The site on this Sphingomonas acetyltransferase poses a problem of fitting greasy surfaces together without stranding polar groups. Its helices present leucine, isoleucine and aromatic side chains beside charged and amide-bearing ones, and a loop adds further hydrophobic residues along with backbone groups that can form hydrogen bonds.

Target sequence: MATEHWQRTKLRALILRIQGSVFISDRWRRRLLNFAGARIHPTATVRHSCWLDSADIVMGRDAMLNCFARYDGAAQLTFEDGARVSSGVTFTTSTHHHTGDPTRRSSPETINAPITIKAGCWVMTDVTINPGVTIGEGCEIGAQAVVTEDTAPNGLYVNMVGASGTVRARRIKDLPVRRGARPVALVRG

The starting design is a 67-residue minibinder that meets the site with two helices.

Starting sequence: SQEEMEEMIQKGGMNAILQGLLQIVKDLKAANKLSGETDKRVSDFIKALEEEIAKLEKQLKEMAARM

In silico complex, binder last:
Amino acid sequence: MATEHWQRTKLRALILRIQGSVFISDRWRRRLLNFAGARIHPTATVRHSCWLDSADIVMGRDAMLNCFARYDGAAQLTFEDGARVSSGVTFTTSTHHHTGDPTRRSSPETINAPITIKAGCWVMTDVTINPGVTIGEGCEIGAQAVVTEDTAPNGLYVNMVGASGTVRARRIKDLPVRRGARPVALVRG
Amino acid sequence: SQEEMEEMIQKGGMNAILQGLLQIVKDLKAANKLSGETDKRVSDFIKALEEEIAKLEKQLKEMAARM
Repeated sequence: MATEHWQRTKLRALILRIQGSVFISDRWRRRLLNFAGARIHPTATVRHSCWLDSADIVMGRDAMLNCFARYDGAAQLTFEDGARVSSGVTFTTSTHHHTGDPTRRSSPETINAPITIKAGCWVMTDVTINPGVTIGEGCEIGAQAVVTEDTAPNGLYVNMVGASGTVRARRIKDLPVRRGARPVALVRG
Repeated sequence: SQEEMEEMIQKGGMNAILQGLLQIVKDLKAANKLSGETDKRVSDFIKALEEEIAKLEKQLKEMAARM
């Protein structure tokens, strides 16, 4: 029924507008988002002040999205178990084709592609992640990096200025892959 | 004073969220009515949300009483 559809769409929009308030507890933020369609594990956290244009968000155990994130909501955003994202990260799941036309460089049509942060990753402050990117498990993404393509697992990626002046995340170090003892707070028995 | 200004801003922010939550409850109840069959998940969520709203109303009333 057209009235029911309109009310559900309006309700989801209202939830997305309100959830970011500092006056909403992290627990209630999760509950509101899950009611709006998200799949956020009870041990995962979404902090305040995130601008979320969709509830199409999946968060595994102990996953974290810190404050001031921006998510454009055009395709699914996934944080696997233990993925921790610091403040100010931008998730762009939509872009446009280049038209080649100087009077309108961006196409009217969009390209929508999901973003996945695989298990155990640490995405540092103010990182930007482009549509369709998968961050491989166990990666560290250095602050302010611009991630334009998938990362292979267990790497440290930081912004590097190339010969042409292009700035993008590049792998500068392999990280240890040995699975050691985890802190007691992170192990669920 | 700066403390009085901060308290007024905080009280206004809490009231705005309270009104938003009340509107969510109103919309949920209306959606349940239109469906003709009460969804237990929605009803349980409404009840929990009304309990949280009551806690916020109490906090706001206590702030107003201090003035």

All structures and effects on binding described here come from computational prediction, and none has been measured. Each step alters the running best, initially the starting design, and is compared with it.

Step 1 changes Arg41 to Ala in the binder's second helix, and the hold on the target is predicted to loosen. Arginine lies against the target's Phe35, whereas the alanine variant has no reliably placed complex. A methyl group probably cannot cover the ring as arginine's long side chain does. Arg41 stays.

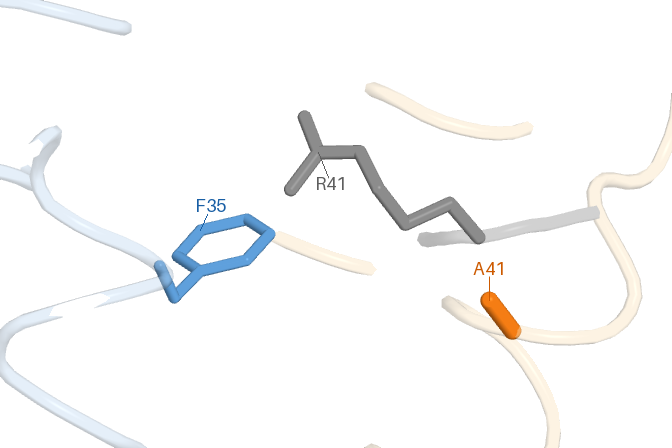
Arg41 to Ala is shown near the target's Phe35, with the old side chain gray, the new one orange and target residues blue. These views use one predicted model apiece and draw its polar contacts as dashes; only those that persist from model to model count as bonds in the text.

Step 2 examines Phe45 to Trp, also in the second helix. Predicted binding is greatly diminished. The phenylalanine sits among the target's Trp28, Arg31, Leu32 and Phe35, and with tryptophan the binder's position becomes uncertain. The larger indole, with its polar NH, may not fit a space that suits a plain phenyl ring. The substitution is dropped.

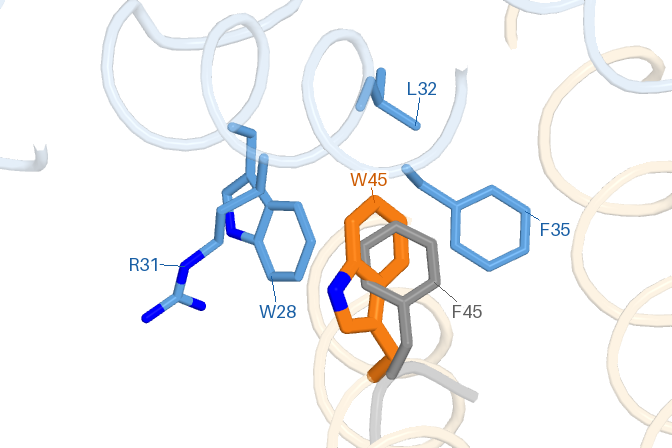
Phe45 to Trp is shown with the target's Trp28, Arg31, Leu32 and Phe35.

In step 3, Met14 to Arg in the binder's first helix is computed to be favorable for binding. Methionine rests against Phe23 in the target's loop, while arginine donates a hydrogen bond to that residue's backbone. The whole binder also shifts. Its Val25 reaches the target's Leu11, and its Arg41 gains a hydrogen bond to the backbone of Phe35. Meanwhile the binder's Ile17, Gln23 and Ile24 lose touch with the target's Ser21, Leu14 and Leu11, respectively. A guanidinium group suits a backbone carbonyl, but the benefit may owe as much to the new seating as to that bond. This becomes the running best.

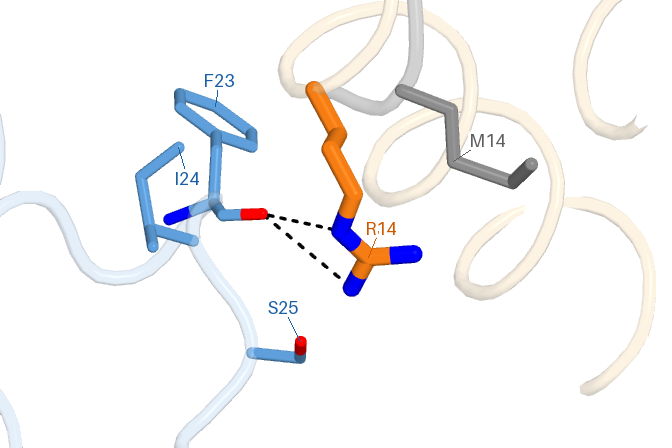
Met14 to Arg is shown with the target's Phe23, Ile24 and Ser25, the old binder laid onto the new pose.

With the binder's Arg41 changed to Lys in step 4, the modelled grip stays about the same. Lysine still lies against the target's Phe35 but gives up the backbone hydrogen bond. Taken with the earlier alanine result, this suggests that a long side chain covering the ring matters more than the bond. The running best keeps arginine.

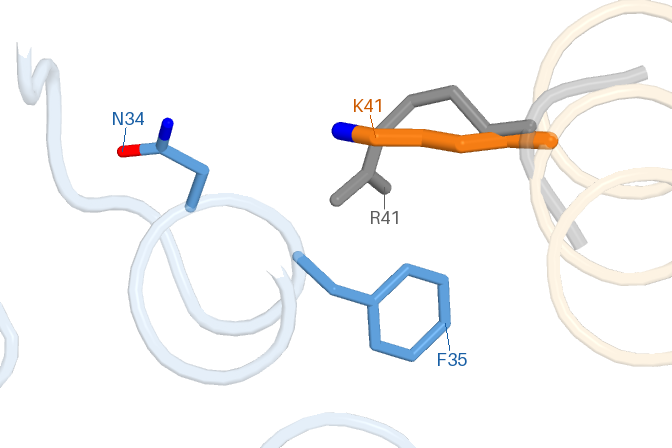
Arg41 to Lys is shown beside the target's Asn34 and Phe35.

Step 5 tests Leu28 to Phe in the binder's first helix. Binding is predicted to be enhanced. Leucine touches only the target's Leu11, while phenylalanine keeps that contact and extends to Gln7 and Arg8. The broad ring probably covers more of this target helix, including the hydrocarbon portions of its polar side chains. Phe28 joins Arg14 in the running best.

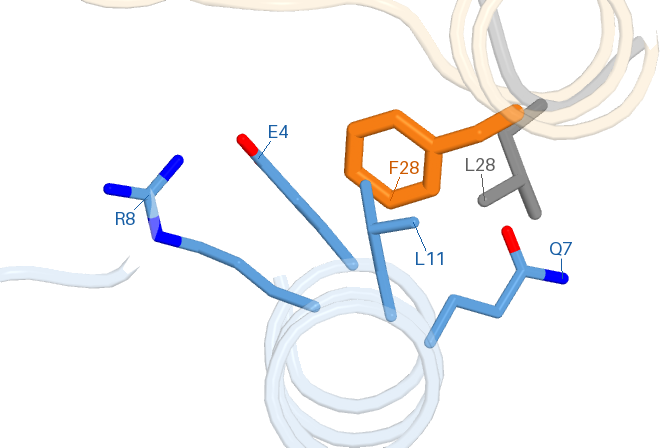
Leu28 to Phe is shown with the target's Glu4, Gln7, Arg8 and Leu11.

Step 6 combines Ile17 to Val, Ile24 to Glu and Phe45 to Tyr in the binder, a set computed to be strongly unfavorable. Beforehand, Ile17 meets the target's Phe23 and Ile24, the binder's Ile24 meets the target's Leu14, and Phe45 meets the target's Leu32 and Phe35. Afterward, no dependable arrangement emerges. The set shortens one hydrophobic side chain and puts a charge and a hydroxyl against nonpolar surface, but this step cannot apportion the blame. None is kept.

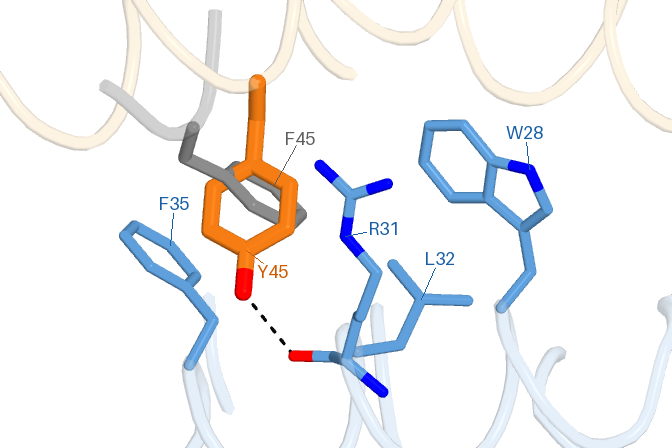
Phe45 to Tyr, one of this step's substitutions, is shown with the target's Trp28, Arg31, Leu32 and Phe35.

When step 7 changes the binder's Ile24 to Phe, in the first helix, the expected hold is essentially unchanged. The ring retains the contact with the target's Leu14 and adds Lys10 and Leu11. Elsewhere, the binder's Gln10 forms a hydrogen bond to the backbone of the target's Val22, and its Ile17 reaches the target's Ile18. The position evidently has room for a ring, yet the extra contacts bring no clear advantage. Isoleucine remains.

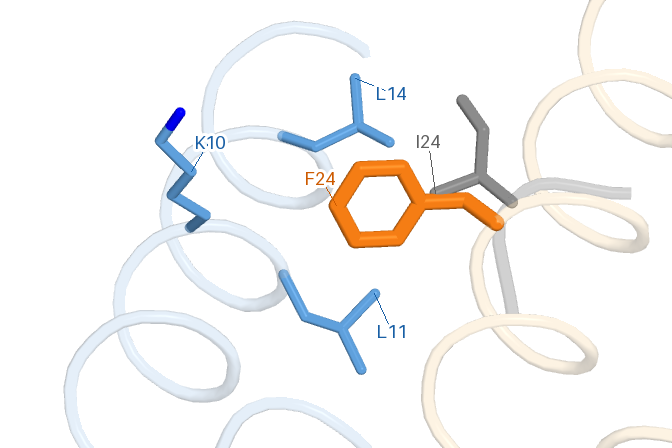
Ile24 to Phe is shown with the target's Lys10, Leu11 and Leu14.

Step 8 takes the same binder position from Ile24 to Val. Computed binding is largely unaffected. Valine still touches the target's Leu14, and the binder's Ile17 again picks up the target's Ile18. The carbon that valine lacks appears dispensable. The running best is unchanged.

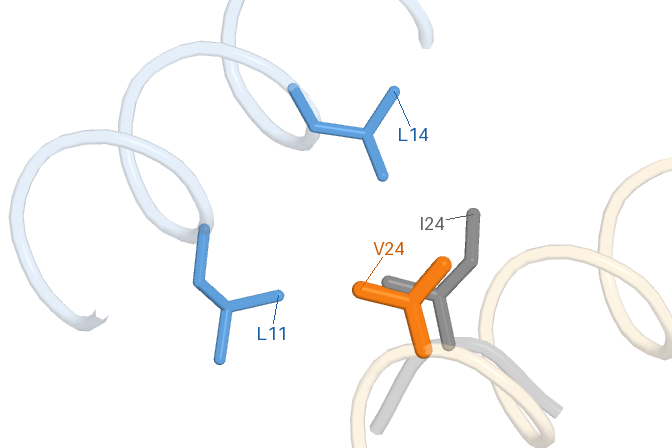
Ile24 to Val is shown beside the target's Leu11 and Leu14.

In step 9, Thr38 to Ser in the binder's second helix is predicted to be neutral. Threonine only grazes the target's Glu4 and Arg8, and serine just brushes Arg8. A residue this peripheral probably has little to lose with its methyl group. The substitution is not adopted.

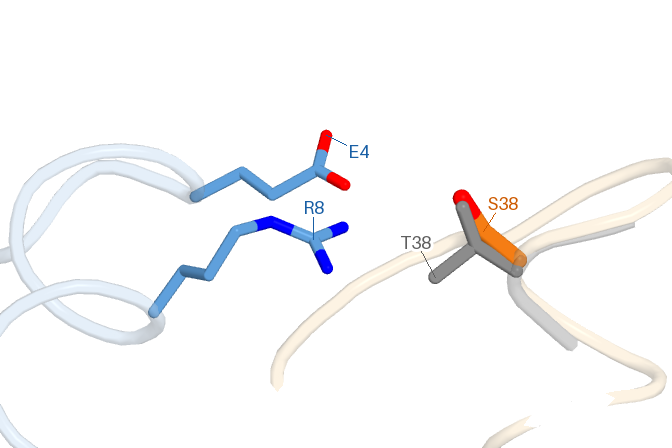
Thr38 to Ser is shown near the target's Glu4 and Arg8.

Step 10 changes Asn32 to Arg in the loop between the binder's helices, and the predicted hold loosens sharply. Asparagine forms a hydrogen bond with the target's Gln7, while the arginine variant cannot be placed with confidence. A short amide may provide a geometry, either for that bond or for the loop itself, that a long cation cannot match. Asn32 stays.

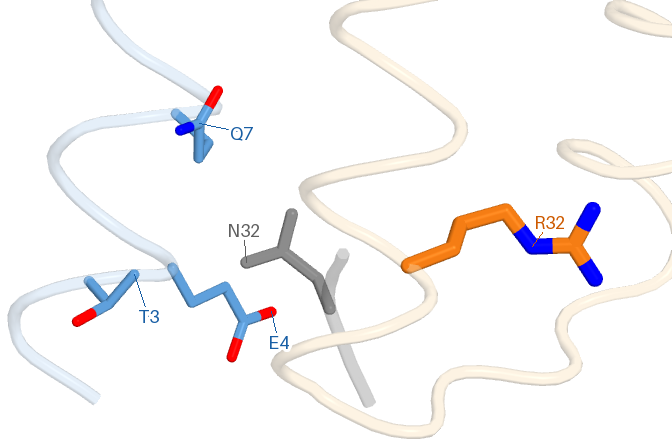
Asn32 to Arg is shown with the target's Thr3, Glu4 and Gln7.

Step 11 examines the binder's Ile17 to Asn, Val25 to Ile and Asn32 to Arg together. Modelled binding is severely diminished. In the running best, these positions meet the target's Phe23 and Ile24, its Leu11 and its Gln7, respectively, but the variant yields no trustworthy complex. Arg32 alone already causes a loss of this kind, so little can be learned about the other two, although an amide at position 17 seems a poor partner for hydrophobic residues. The set is discarded.

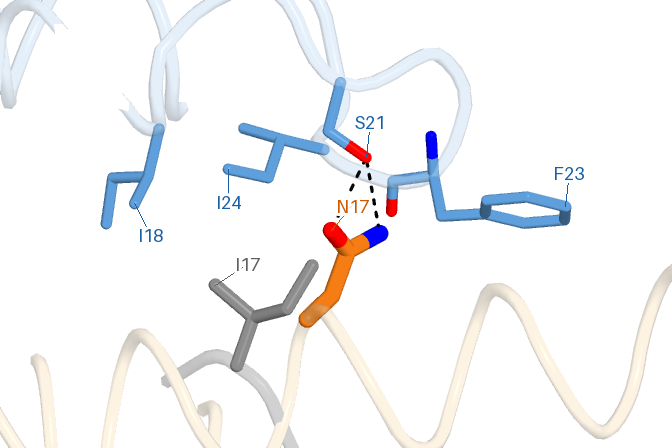
Ile17 to Asn, one of this step's substitutions, is shown with the target's Ile18, Ser21, Phe23 and Ile24.

In step 12, the binder's Ile24 to Leu is computed to be unfavorable. Both side chains touch the target's Leu14, so the contacts do not explain the loss. Since smaller valine and larger phenylalanine are both tolerated, size alone does not explain it either. Isoleucine is retained.

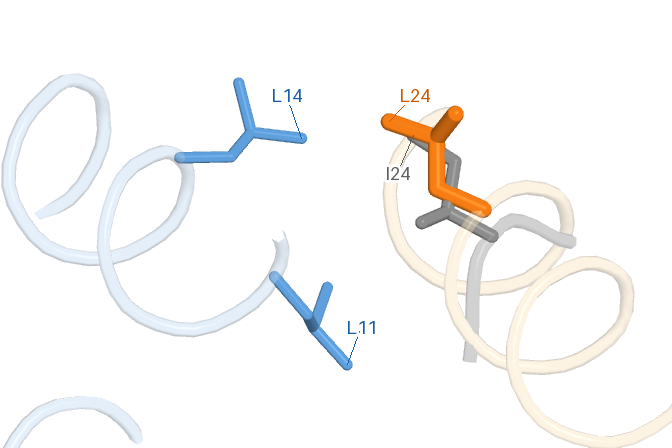
Ile24 to Leu is shown beside the target's Leu11 and Leu14.

With the binder's Phe45 changed to Tyr on its own in step 13, the grip is expected to weaken greatly. Phenylalanine nestles against the target's Leu32 and Phe35, and adding a hydroxyl leaves the binder without a well-defined position. Together with the tryptophan result, this suggests a snug site that accepts neither extra bulk nor a polar group. Tyr45 would also suffice to account for step 6, leaving its companions there unjudged. Phe45 stays.

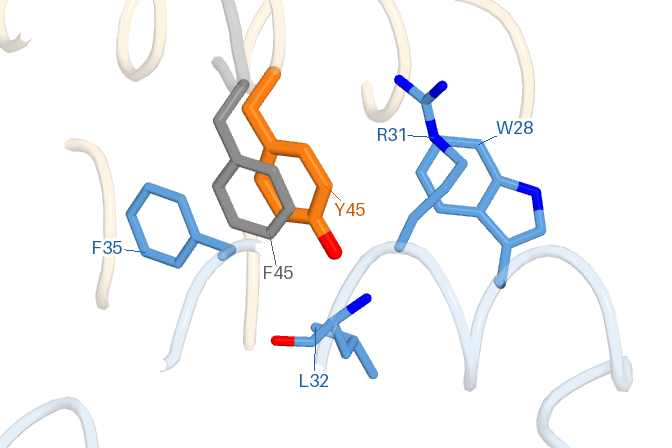
Phe45 to Tyr is shown with the target's Trp28, Arg31, Leu32 and Phe35.

Step 14 tests Glu52 to Ile in the binder's second helix. Predicted binding is much reduced. Glutamate both lies against the target's Trp28 and forms a hydrogen bond with it, plausibly at the indole NH. With isoleucine, the modelled complex is unreliable. A hydrocarbon side chain cannot accept that bond, which may be what secures this end of the interface. Glu52 is kept.

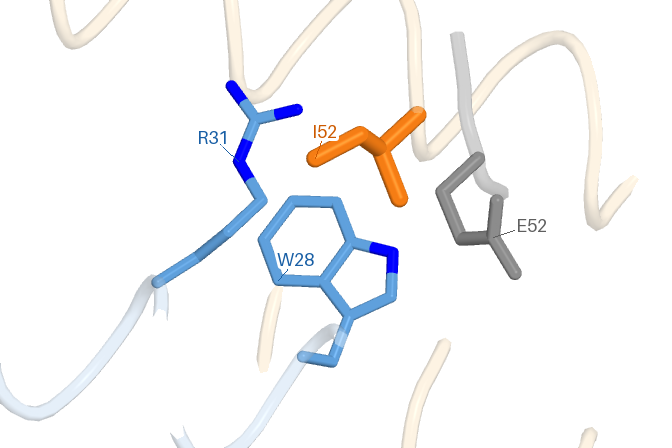
Glu52 to Ile is shown with the target's Trp28 and Arg31, the variant laid onto the earlier design's pose.

Step 15 combines Gly20 to Pro, Ile24 to Val and Thr38 to Ser in the binder, and the set is predicted to be favorable. Position 20, in the first helix, makes no consistent target contact as either residue. Val24 still meets the target's Leu14, and Ser38 skims its Arg8. The binder's Ile17 gains the target's Ile18, as it does with Val24 alone, so the contacts offer no clear explanation. Proline might restrict or bend the helix usefully, but it is never tested alone, and the two individually neutral substitutions could contribute in combination. All three are carried forward.

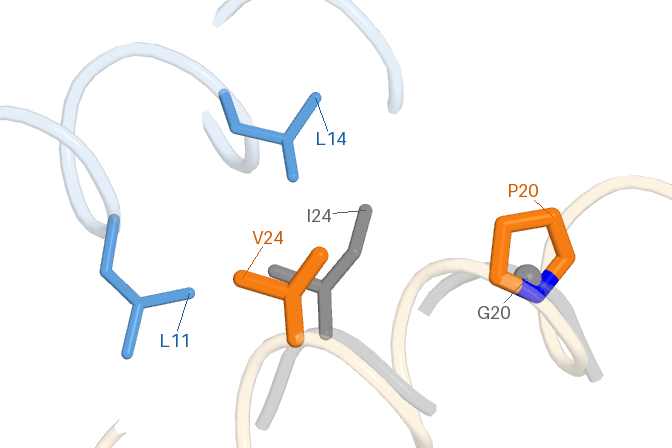
Ile24 to Val and Gly20 to Pro are shown with the target's Leu11 and Leu14.

The overall best design carries Met14 to Arg, Gly20 to Pro, Ile24 to Val, Leu28 to Phe and Thr38 to Ser. It is predicted to bind far better than the starting design, with a confidently modelled interface.

Final sequence: SQEEMEEMIQKGGRNAILQPLLQVVKDFKAANKLSGESDKRVSDFIKALEEEIAKLEKQLKEMAARM

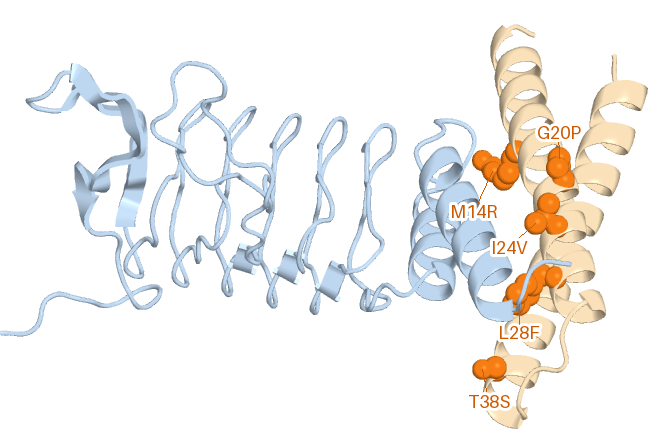
The whole final complex is shown with the target pale blue, the binder pale orange and the side chains that differ from the start as orange spheres.

The predictions favor a hydrophobic face bordered by well-placed hydrogen bonds. On the binder's first helix, they favor arginine at 14 for the backbone of the target's Phe23, and phenylalanine at 28 across the target's Glu4, Gln7, Arg8 and Leu11. Between them, the binder's Ile17, Leu21 and Val25 supply nonpolar contacts, though their requirements are not separately tested. Position 24 accepts isoleucine, valine or phenylalanine against the target's Leu14, and Pro20 is supported only alongside Val24 and Ser38. In the binder's loop, Asn32 suits the target's Gln7. On the second helix, the predictions favor arginine or lysine at 41 over the target's Phe35, phenylalanine at 45 against its Leu32 and Phe35, and glutamate at 52 for its Trp28. They argue against leucine at binder position 24, arginine at 32, alanine at 41, tyrosine or tryptophan at 45, and isoleucine at 52.